Side-chain requirements for a minibinder against an Arenibacter lipocalin

The target is a lipocalin family protein from Arenibacter, possibly a single domain of it, and the binder is an 85-residue minibinder. All structures and outcomes described here are computed, and none has been measured.

Target sequence: MKTTIKWSLVMGCLIFANGLTIAQYKENIPLKDLLLGKWEVQGTIMGEDGNGWVVPHSHSNKECGLDHSEFNEDHTVTEVTYTSDCETKERVFEWSIEDEDTLTLSSGDRSINWHILSIEDTIMKVGLQLNPYSERRMYVSYKKMQE

Starting design: DSEEKLKEIIEEFVKFLKLMTEDFKEYLEEEFGELKELKDDPDSEEFRELLEEIKEAIIEFANFMLKLVKGFIEEIENSEDDDDD

Modelled complex:
Amino acid sequence: MKTTIKWSLVMGCLIFANGLTIAQYKENIPLKDLLLGKWEVQGTIMGEDGNGWVVPHSHSNKECGLDHSEFNEDHTVTEVTYTSDCETKERVFEWSIEDEDTLTLSSGDRSINWHILSIEDTIMKVGLQLNPYSERRMYVSYKKMQE
Amino acid sequence: DSEEKLKEIIEEFVKFLKLMTEDFKEYLEEEFGELKELKDDPDSEEFRELLEEIKEAIIEFANFMLKLVKGFIEEIENSEDDDDD
Repeated sequence: MKTTIKWSLVMGCLIFANGLTIAQYKENIPLKDLLLGKWEVQGTIMGEDGNGWVVPHSHSNKECGLDHSEFNEDHTVTEVTYTSDCETKERVFEWSIEDEDTLTLSSGDRSINWHILSIEDTIMKVGLQLNPYSERRMYVSYKKMQE
Repeated sequence: DSEEKLKEIIEEFVKFLKLMTEDFKEYLEEEFGELKELKDDPDSEEFRELLEEIKEAIIEFANFMLKLVKGFIEEIENSEDDDDD
């Protein structure tokens, strides 16, 4: 039985992770506190190690708003996109952080793990496996949105 | 100089698309292998659920690839439009 919803999380969220393990040495702020808030999807990083040129994300309706994910204190994350009529489309997942660098997103009995490469003041980089049978990861950059 | 940088970026992007397509192909080969083991009972719930999962994965991968290409084209067009503004 497959208990993961990797494709729905990967493709619908443009979700990403992997790389070097320097999480959170600056300012001694817990990772979960850095994660909270709204994160605009910037794009996909064209490097297997999370280093490289960022292919900009094609927002669903840029005139209405930017595609983003909002991480909340109640351990929900809401993925937001916009329709042609400027209505929001939302997908809600539960999030948790394992160890120091693994972000788990789940919906029902399905889950996917994101590797947090880095979270700094305004930029978060994550990597994920498009293919659960492969160790290769794809990387994504998010930008913190202003409140 | 601009033409050489554009060519390098396009080559890098195509290489990236090939890597992602290869990953997805490997995923599909594994999933279709499981589907073949169930084809003796195509009315089973297990067979139908796996087939639907594969269909959804293909559609989502196609949509993802389209978004990626659109983002790349927009970036190239913005680079050229800097001279036109």

The starting design meets the target with two helices. On the first, Phe13 and Phe16 rest against the target's Met46, Met20 lies on Leu130 and Met138, Asp23 forms a salt bridge with Arg136, and Tyr27 covers Trp7 and the loop from Asn131 to Tyr133. The second helix places Phe61 on the target's Trp7, Phe64 on Met138, Leu68 on Thr44 and Val55, and Phe72 on Trp53. Each design is compared with the reference, the best design up to that point, which is initially the starting one.

Design 1. The substitutions E60Q, F64I and G71I are strongly disfavored by the calculation. No reliable pose emerges, so the new contacts are unknown. In the reference, the binder's Phe64 lies on the target's Met138, while Glu60 only grazes Trp7 and Gly71 sits near Val55, Pro56 and Ser58. Losing an aromatic ring or crowding the space beside the glycine could be responsible. The starting design remains the reference.

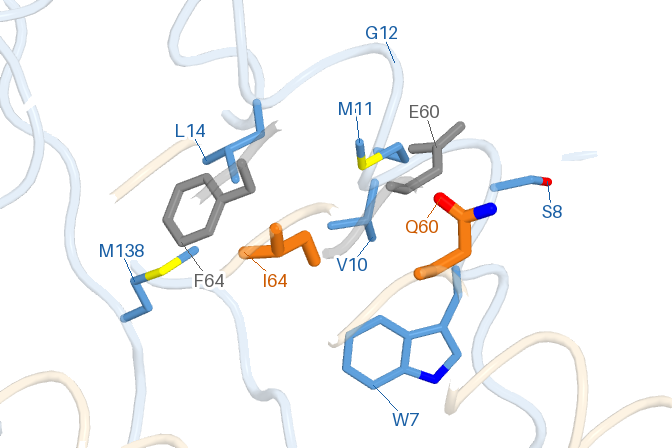
Binder substitutions F64I and E60Q near the target's Trp7, Met11 and Met138, with old side chains in gray, new ones in orange and target residues in blue. Dashes in these pictures mark polar contacts in a single prediction; a bond that most other predictions lack is treated as absent in the text.

Design 2. L19Q with D23N leaves predicted stability essentially unchanged. Gln19 keeps little of the leucine's packing on the target's Glu48 and Arg136. Asn23 gives up the salt bridge to Arg136 but adds hydrogen bonding and packing with the target's Asn131, which may offset the losses. Neither substitution is kept.

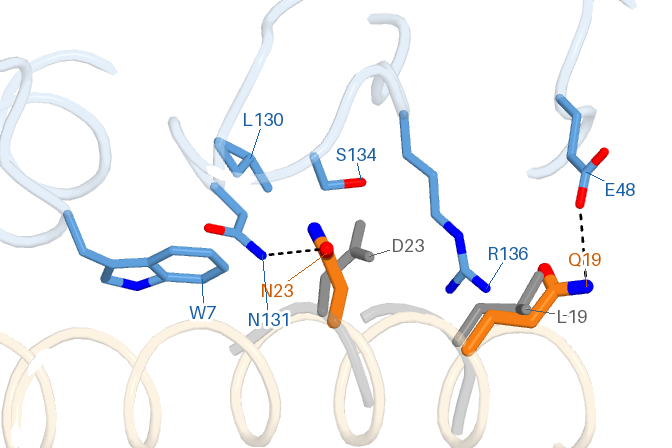
D23N and L19Q with the target's Glu48, Asn131 and Arg136.

Design 3. Together, E31T and G71P are predicted to destabilize the complex severely. The model cannot place this binder with confidence. Threonine is probably too short to reproduce Glu31's hydrogen bond to the target's Tyr133, and proline, lacking a backbone amide hydrogen, may distort the second helix. The two effects cannot be separated, and the reference stands.

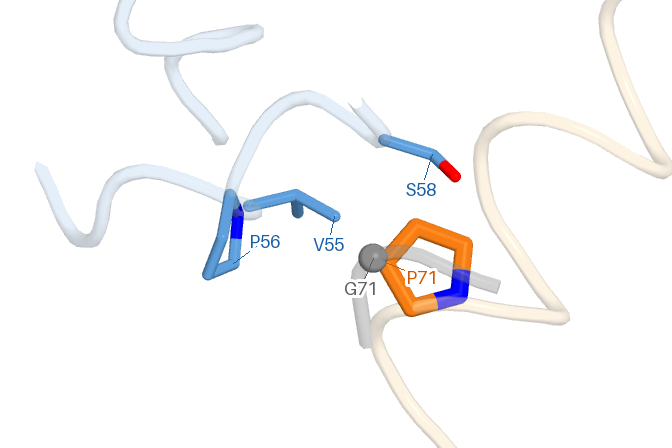
G71P beside the target's Val55, Pro56 and Ser58.

Design 4. The single substitution F24H is favored by the calculation. Phe24 packs against the target's Trp7, whereas His24 has no persistent target contact in this model. Elsewhere, the binder's Glu12 gains a hydrogen bond and packing with Trp53, and Met20 shifts from Leu130 toward Arg136, while Phe13 leaves Met46 and Glu75 leaves Trp53. The local contacts do not explain the gain, though the smaller, more polar ring may let the helices settle differently. This design becomes the reference.

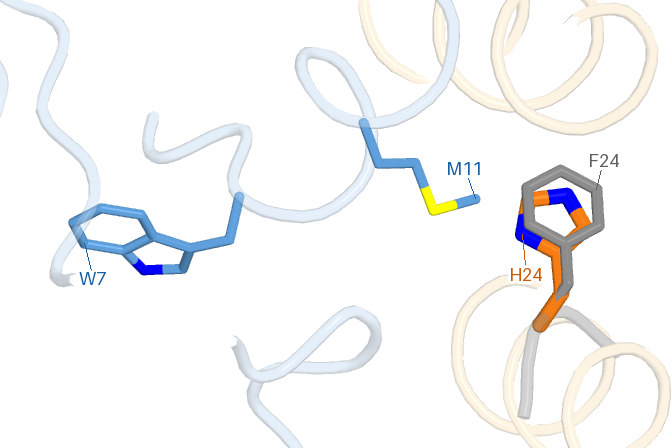
F24H with the target's Trp7 and Met11.

Design 5. The calculation strongly disfavors the combination of Y27Q, F61Y and G71V. Again there is no dependable pose. Glutamine removes the ring that Tyr27 lays across the target's Asn131, Pro132 and Tyr133, whereas Phe61 has only a marginal contact with Met11 to lose. All three designs without a pose so far also replace the binder's Gly71 with a nonpolar residue, which is suggestive, although none does so alone. The set is discarded.

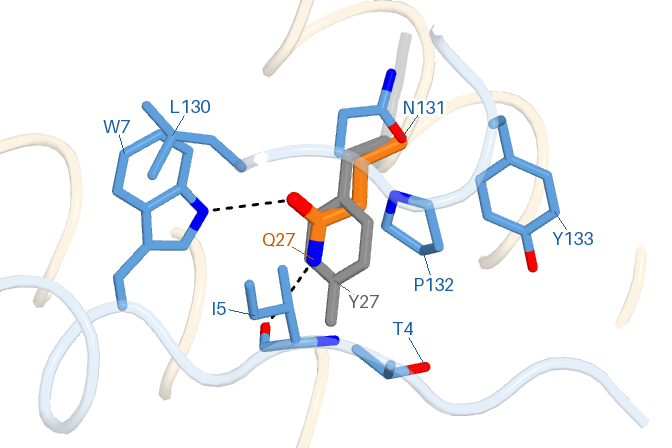
Y27Q with the target's Trp7, Asn131, Pro132 and Tyr133.

Design 6. E31Y, E60L and N63I are jointly predicted to destabilize the complex. Tyr31 trades the glutamate's hydrogen bond to the target's Tyr133 for packing on Trp7 and a bond to its backbone. Leu60 settles on the target's Met11, Ile63 brushes Ile15, and the binder's Glu34 also loses its bond to Tyr133. The added hydrophobic contact apparently does not repay the lost polar interactions, and the reference is retained.

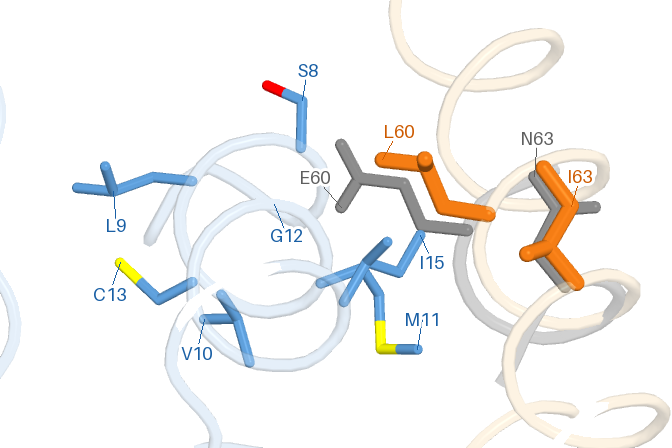
E60L and N63I with the target's Ser8, Met11 and Ile15.

Design 7. With E34F, E56W and E75F, the calculation finds no appreciable change. Phe34 cannot form the glutamate's hydrogen bond to the target's Tyr133, and the binder's Glu31 loses its bond there too. Trp56 exchanges a salt bridge with the target's Lys6 for packing on Arg110, and Phe75 reaches Trp53 as well as Pro56. Gains and losses seem to cancel, and nothing is carried forward.

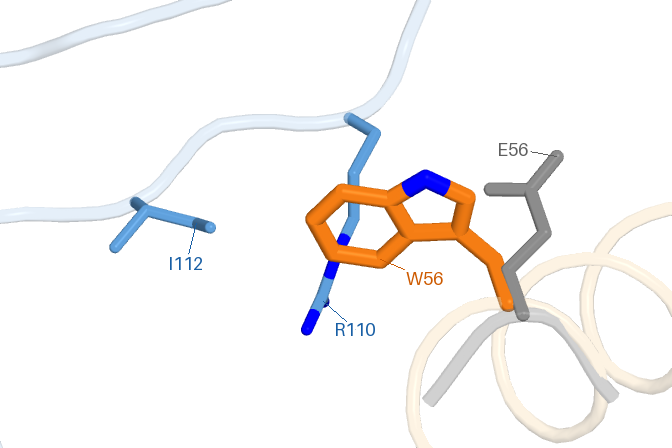
E56W with the target's Arg110 and Ile112, the old binder being superposed on the new pose.

Design 8. F13G, F16A and L19D produce a large predicted destabilization. Gly13 loses the phenylalanine's contact with the target's Val55, and Ala16 retains Met46 but no longer reaches Thr44 or Met138. Asp19 touches Arg136 but brings a negative charge close to the target's Glu48, where leucine had packed. Loss of hydrophobic cover and charge repulsion probably both contribute. The design is set aside.

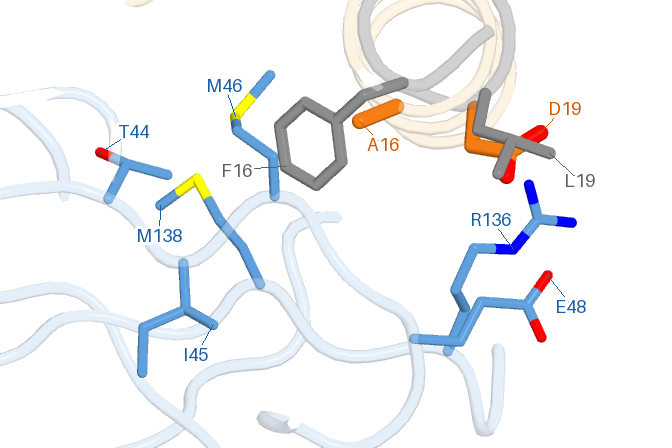
F16A and L19D with the target's Thr44, Met46, Glu48, Arg136 and Met138.

Design 9. On its own, E56W is neither favored nor disfavored by the calculation. As in design 7, the salt bridge to the target's Lys6 gives way to packing on Arg110. The salt bridge therefore appears replaceable, but tryptophan offers no advantage, and the binder keeps Glu56.

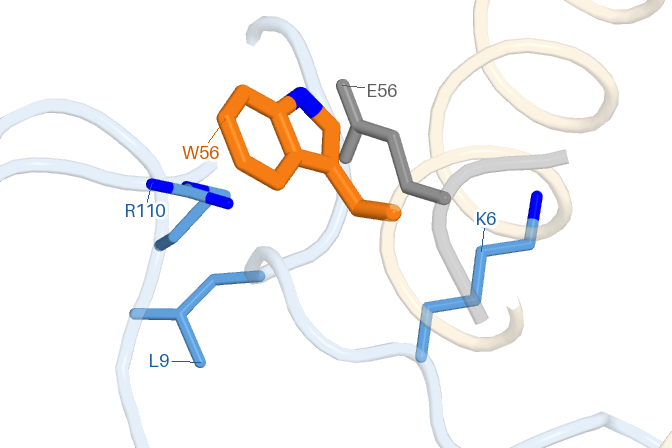
E56W with the target's Lys6, Leu9 and Arg110.

Design 10. K67H is predicted to destabilize the complex. Lys67 only skims the target's His57, Ser58 and Asp67, whereas His67 hydrogen-bonds to His57 and packs on Ser58. However, the binder's Leu68 and Phe72 both lose the target's Val55, and Glu34 loses Tyr133. The new bond may come at the expense of neighboring hydrophobic packing, and removing a positive charge near the target's Asp67 could add to the cost. Lysine is retained.

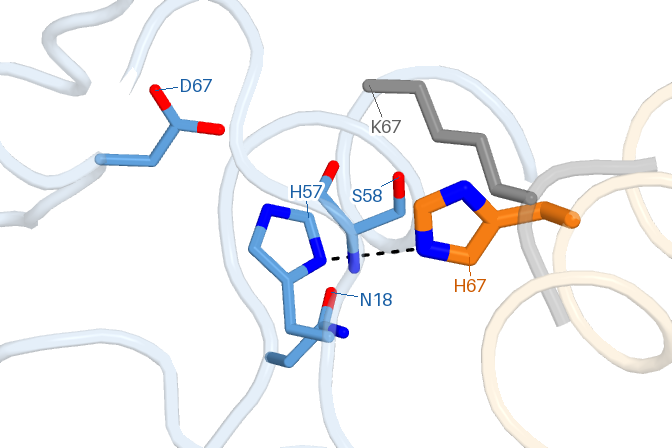
K67H with the target's His57, Ser58 and Asp67.

Design 11. F16Y makes no clear difference to predicted stability. Tyrosine preserves the phenylalanine's packing on the target's Thr44 and Met46, though not on Met138. The ring seems to be what matters, with the hydroxyl merely tolerated. The reference is unchanged.

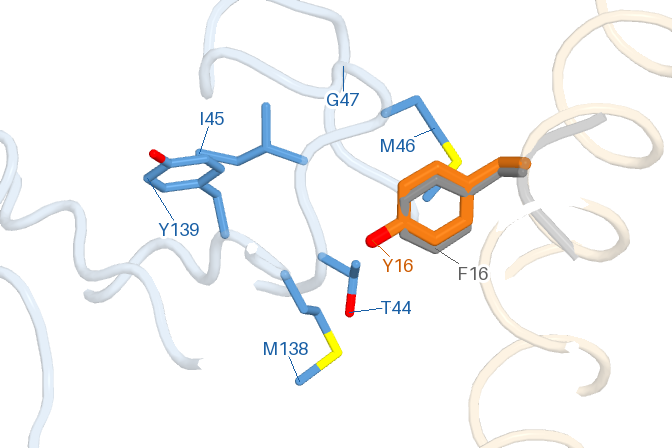
F16Y with the target's Thr44, Met46 and Met138.

Design 12. For F61Y alone, the computed outcome matches the reference closely. A glancing contact with the target's Met11 becomes an equally light one with Leu130. This suggests that the result of design 5 owes more to Y27Q, G71V or the combination. Phe61 stays in the binder.

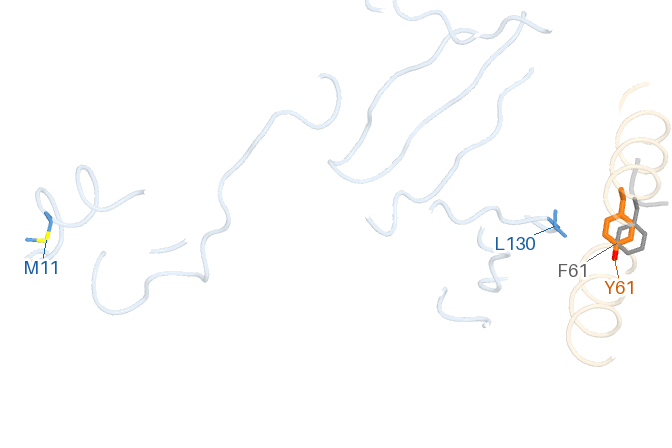
F61Y with the target's Met11 and Leu130.

Design 13. I9R, E53N and G71D are together predicted to stabilize the complex. Arg9 packs on the target's Trp53, as isoleucine did, and the binder's position 53 stays at the fringe near Ile5. The clearest change is at Asp71, which packs on the target's His57 and hydrogen-bonds to both the backbone and side chain of Ser58. The binder's Lys67 also gains bonds to that serine. Position 71 thus has room for a side chain, and the earlier nonpolar ones may have failed to suit this polar loop or the helix. Although no substitution is isolated, all three pass into the new reference.

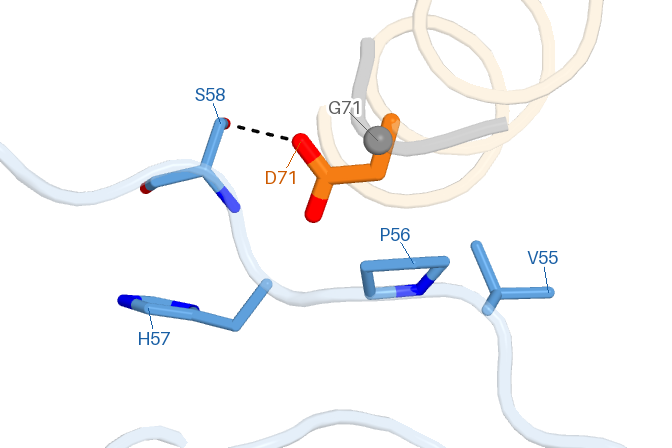
G71D with the target's Val55, Pro56, His57 and Ser58.

Design 14. The calculation favors the pair M20E and E75L. Glu20 keeps the methionine's packing on the target's Met138 and forms a salt bridge with Arg136. The binder's Asp23 relinquishes its own bridge to that arginine and gains a hydrogen bond to Asn131. Leu75 covers the target's Trp53 as well as Pro56, a nonpolar surface that should suit leucine better than glutamate. Either change could account for the gain, and both enter the reference.

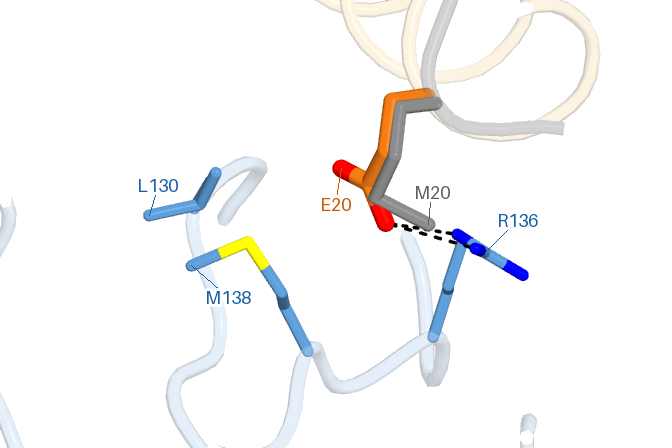
M20E with the target's Leu130, Arg136 and Met138.

Design 15. F16P is disfavored by the calculation. Pro16 touches the target's Met46 but loses Thr44 and Met138, and the binder's Leu19 comes away from Glu48. Because tyrosine also loses Met138 without penalty, the likelier causes are the missing ring over Thr44 and proline's strain on the helix. The binder keeps Phe16.

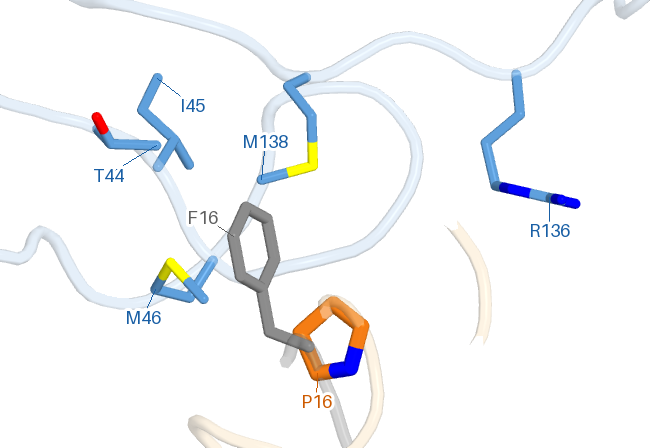
F16P with the target's Thr44, Met46 and Met138.

Design 16. Combining E20M, Y27F and F64L leaves the predicted complex about as stable as before. Met20 packs on the target's Arg136 and Met138 without a salt bridge. Phe27 loses the tyrosine's hydrogen bond and packing with Trp7 but still covers Asn131 to Tyr133, and Leu64 holds Met138 while exchanging Met11 for Leu130. Unless the changes compensate for one another, neither the Glu20 charge nor the Tyr27 hydroxyl is essential. The reference is not replaced.

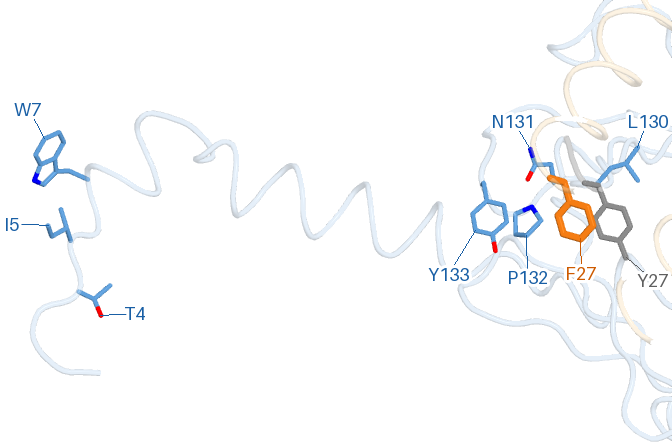
Y27F with the target's Trp7, Asn131, Pro132 and Tyr133.

The best design overall is design 14, which carries I9R, M20E, F24H, E53N, G71D and E75L. It is strongly favored over the starting design by the calculation, and its interface is predicted with confidence. In this model, the binder's His24 does rest on the target's Trp7.

Final design: DSEEKLKERIEEFVKFLKLETEDHKEYLEEEFGELKELKDDPDSEEFRELLENIKEAIIEFANFMLKLVKDFIELIENSEDDDDD

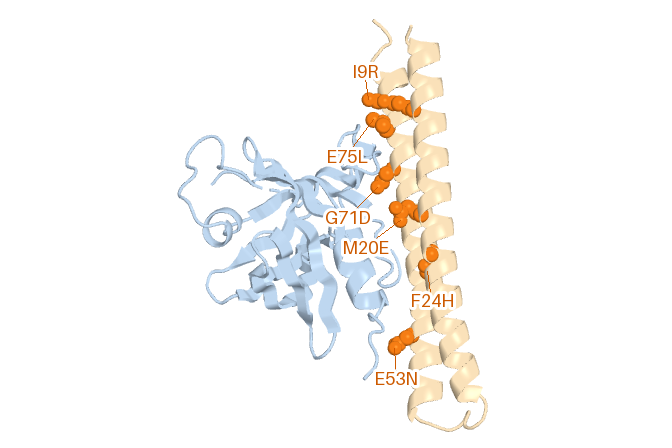
The final complex, with the target in pale blue, the binder in pale orange and side chains that differ from the start as orange spheres.

For this target, the predictions favor a hydrophobic center with well-matched polar groups around it. The binder's Phe13, Phe16, Leu68 and Phe72 cover the target's Thr44, Met46, Trp53 and Val55, and position 16 accepts either phenylalanine or tyrosine. Phenylalanine or leucine serves at binder position 64 against Met138, as does an aromatic ring at 27 against the loop from Asn131 to Tyr133. Histidine is preferred to phenylalanine at 24, the only gain traced to a single substitution. With less certainty, the predictions favor aspartate at binder position 71 for the target's Ser58, leucine at 75 for Trp53 and Pro56, and an acidic residue at 20 or 23 near Arg136.

They argue against proline at binder position 16 and histidine in place of Lys67. On evidence from combined substitutions only, they also discourage isoleucine, valine or proline at 71, very small residues at 13 and 16, and a negative charge at 19 beside the target's Glu48. Extra hydrophobic bulk at binder positions 31, 34, 56, 60 and 63 brings no predicted benefit in the designs tested.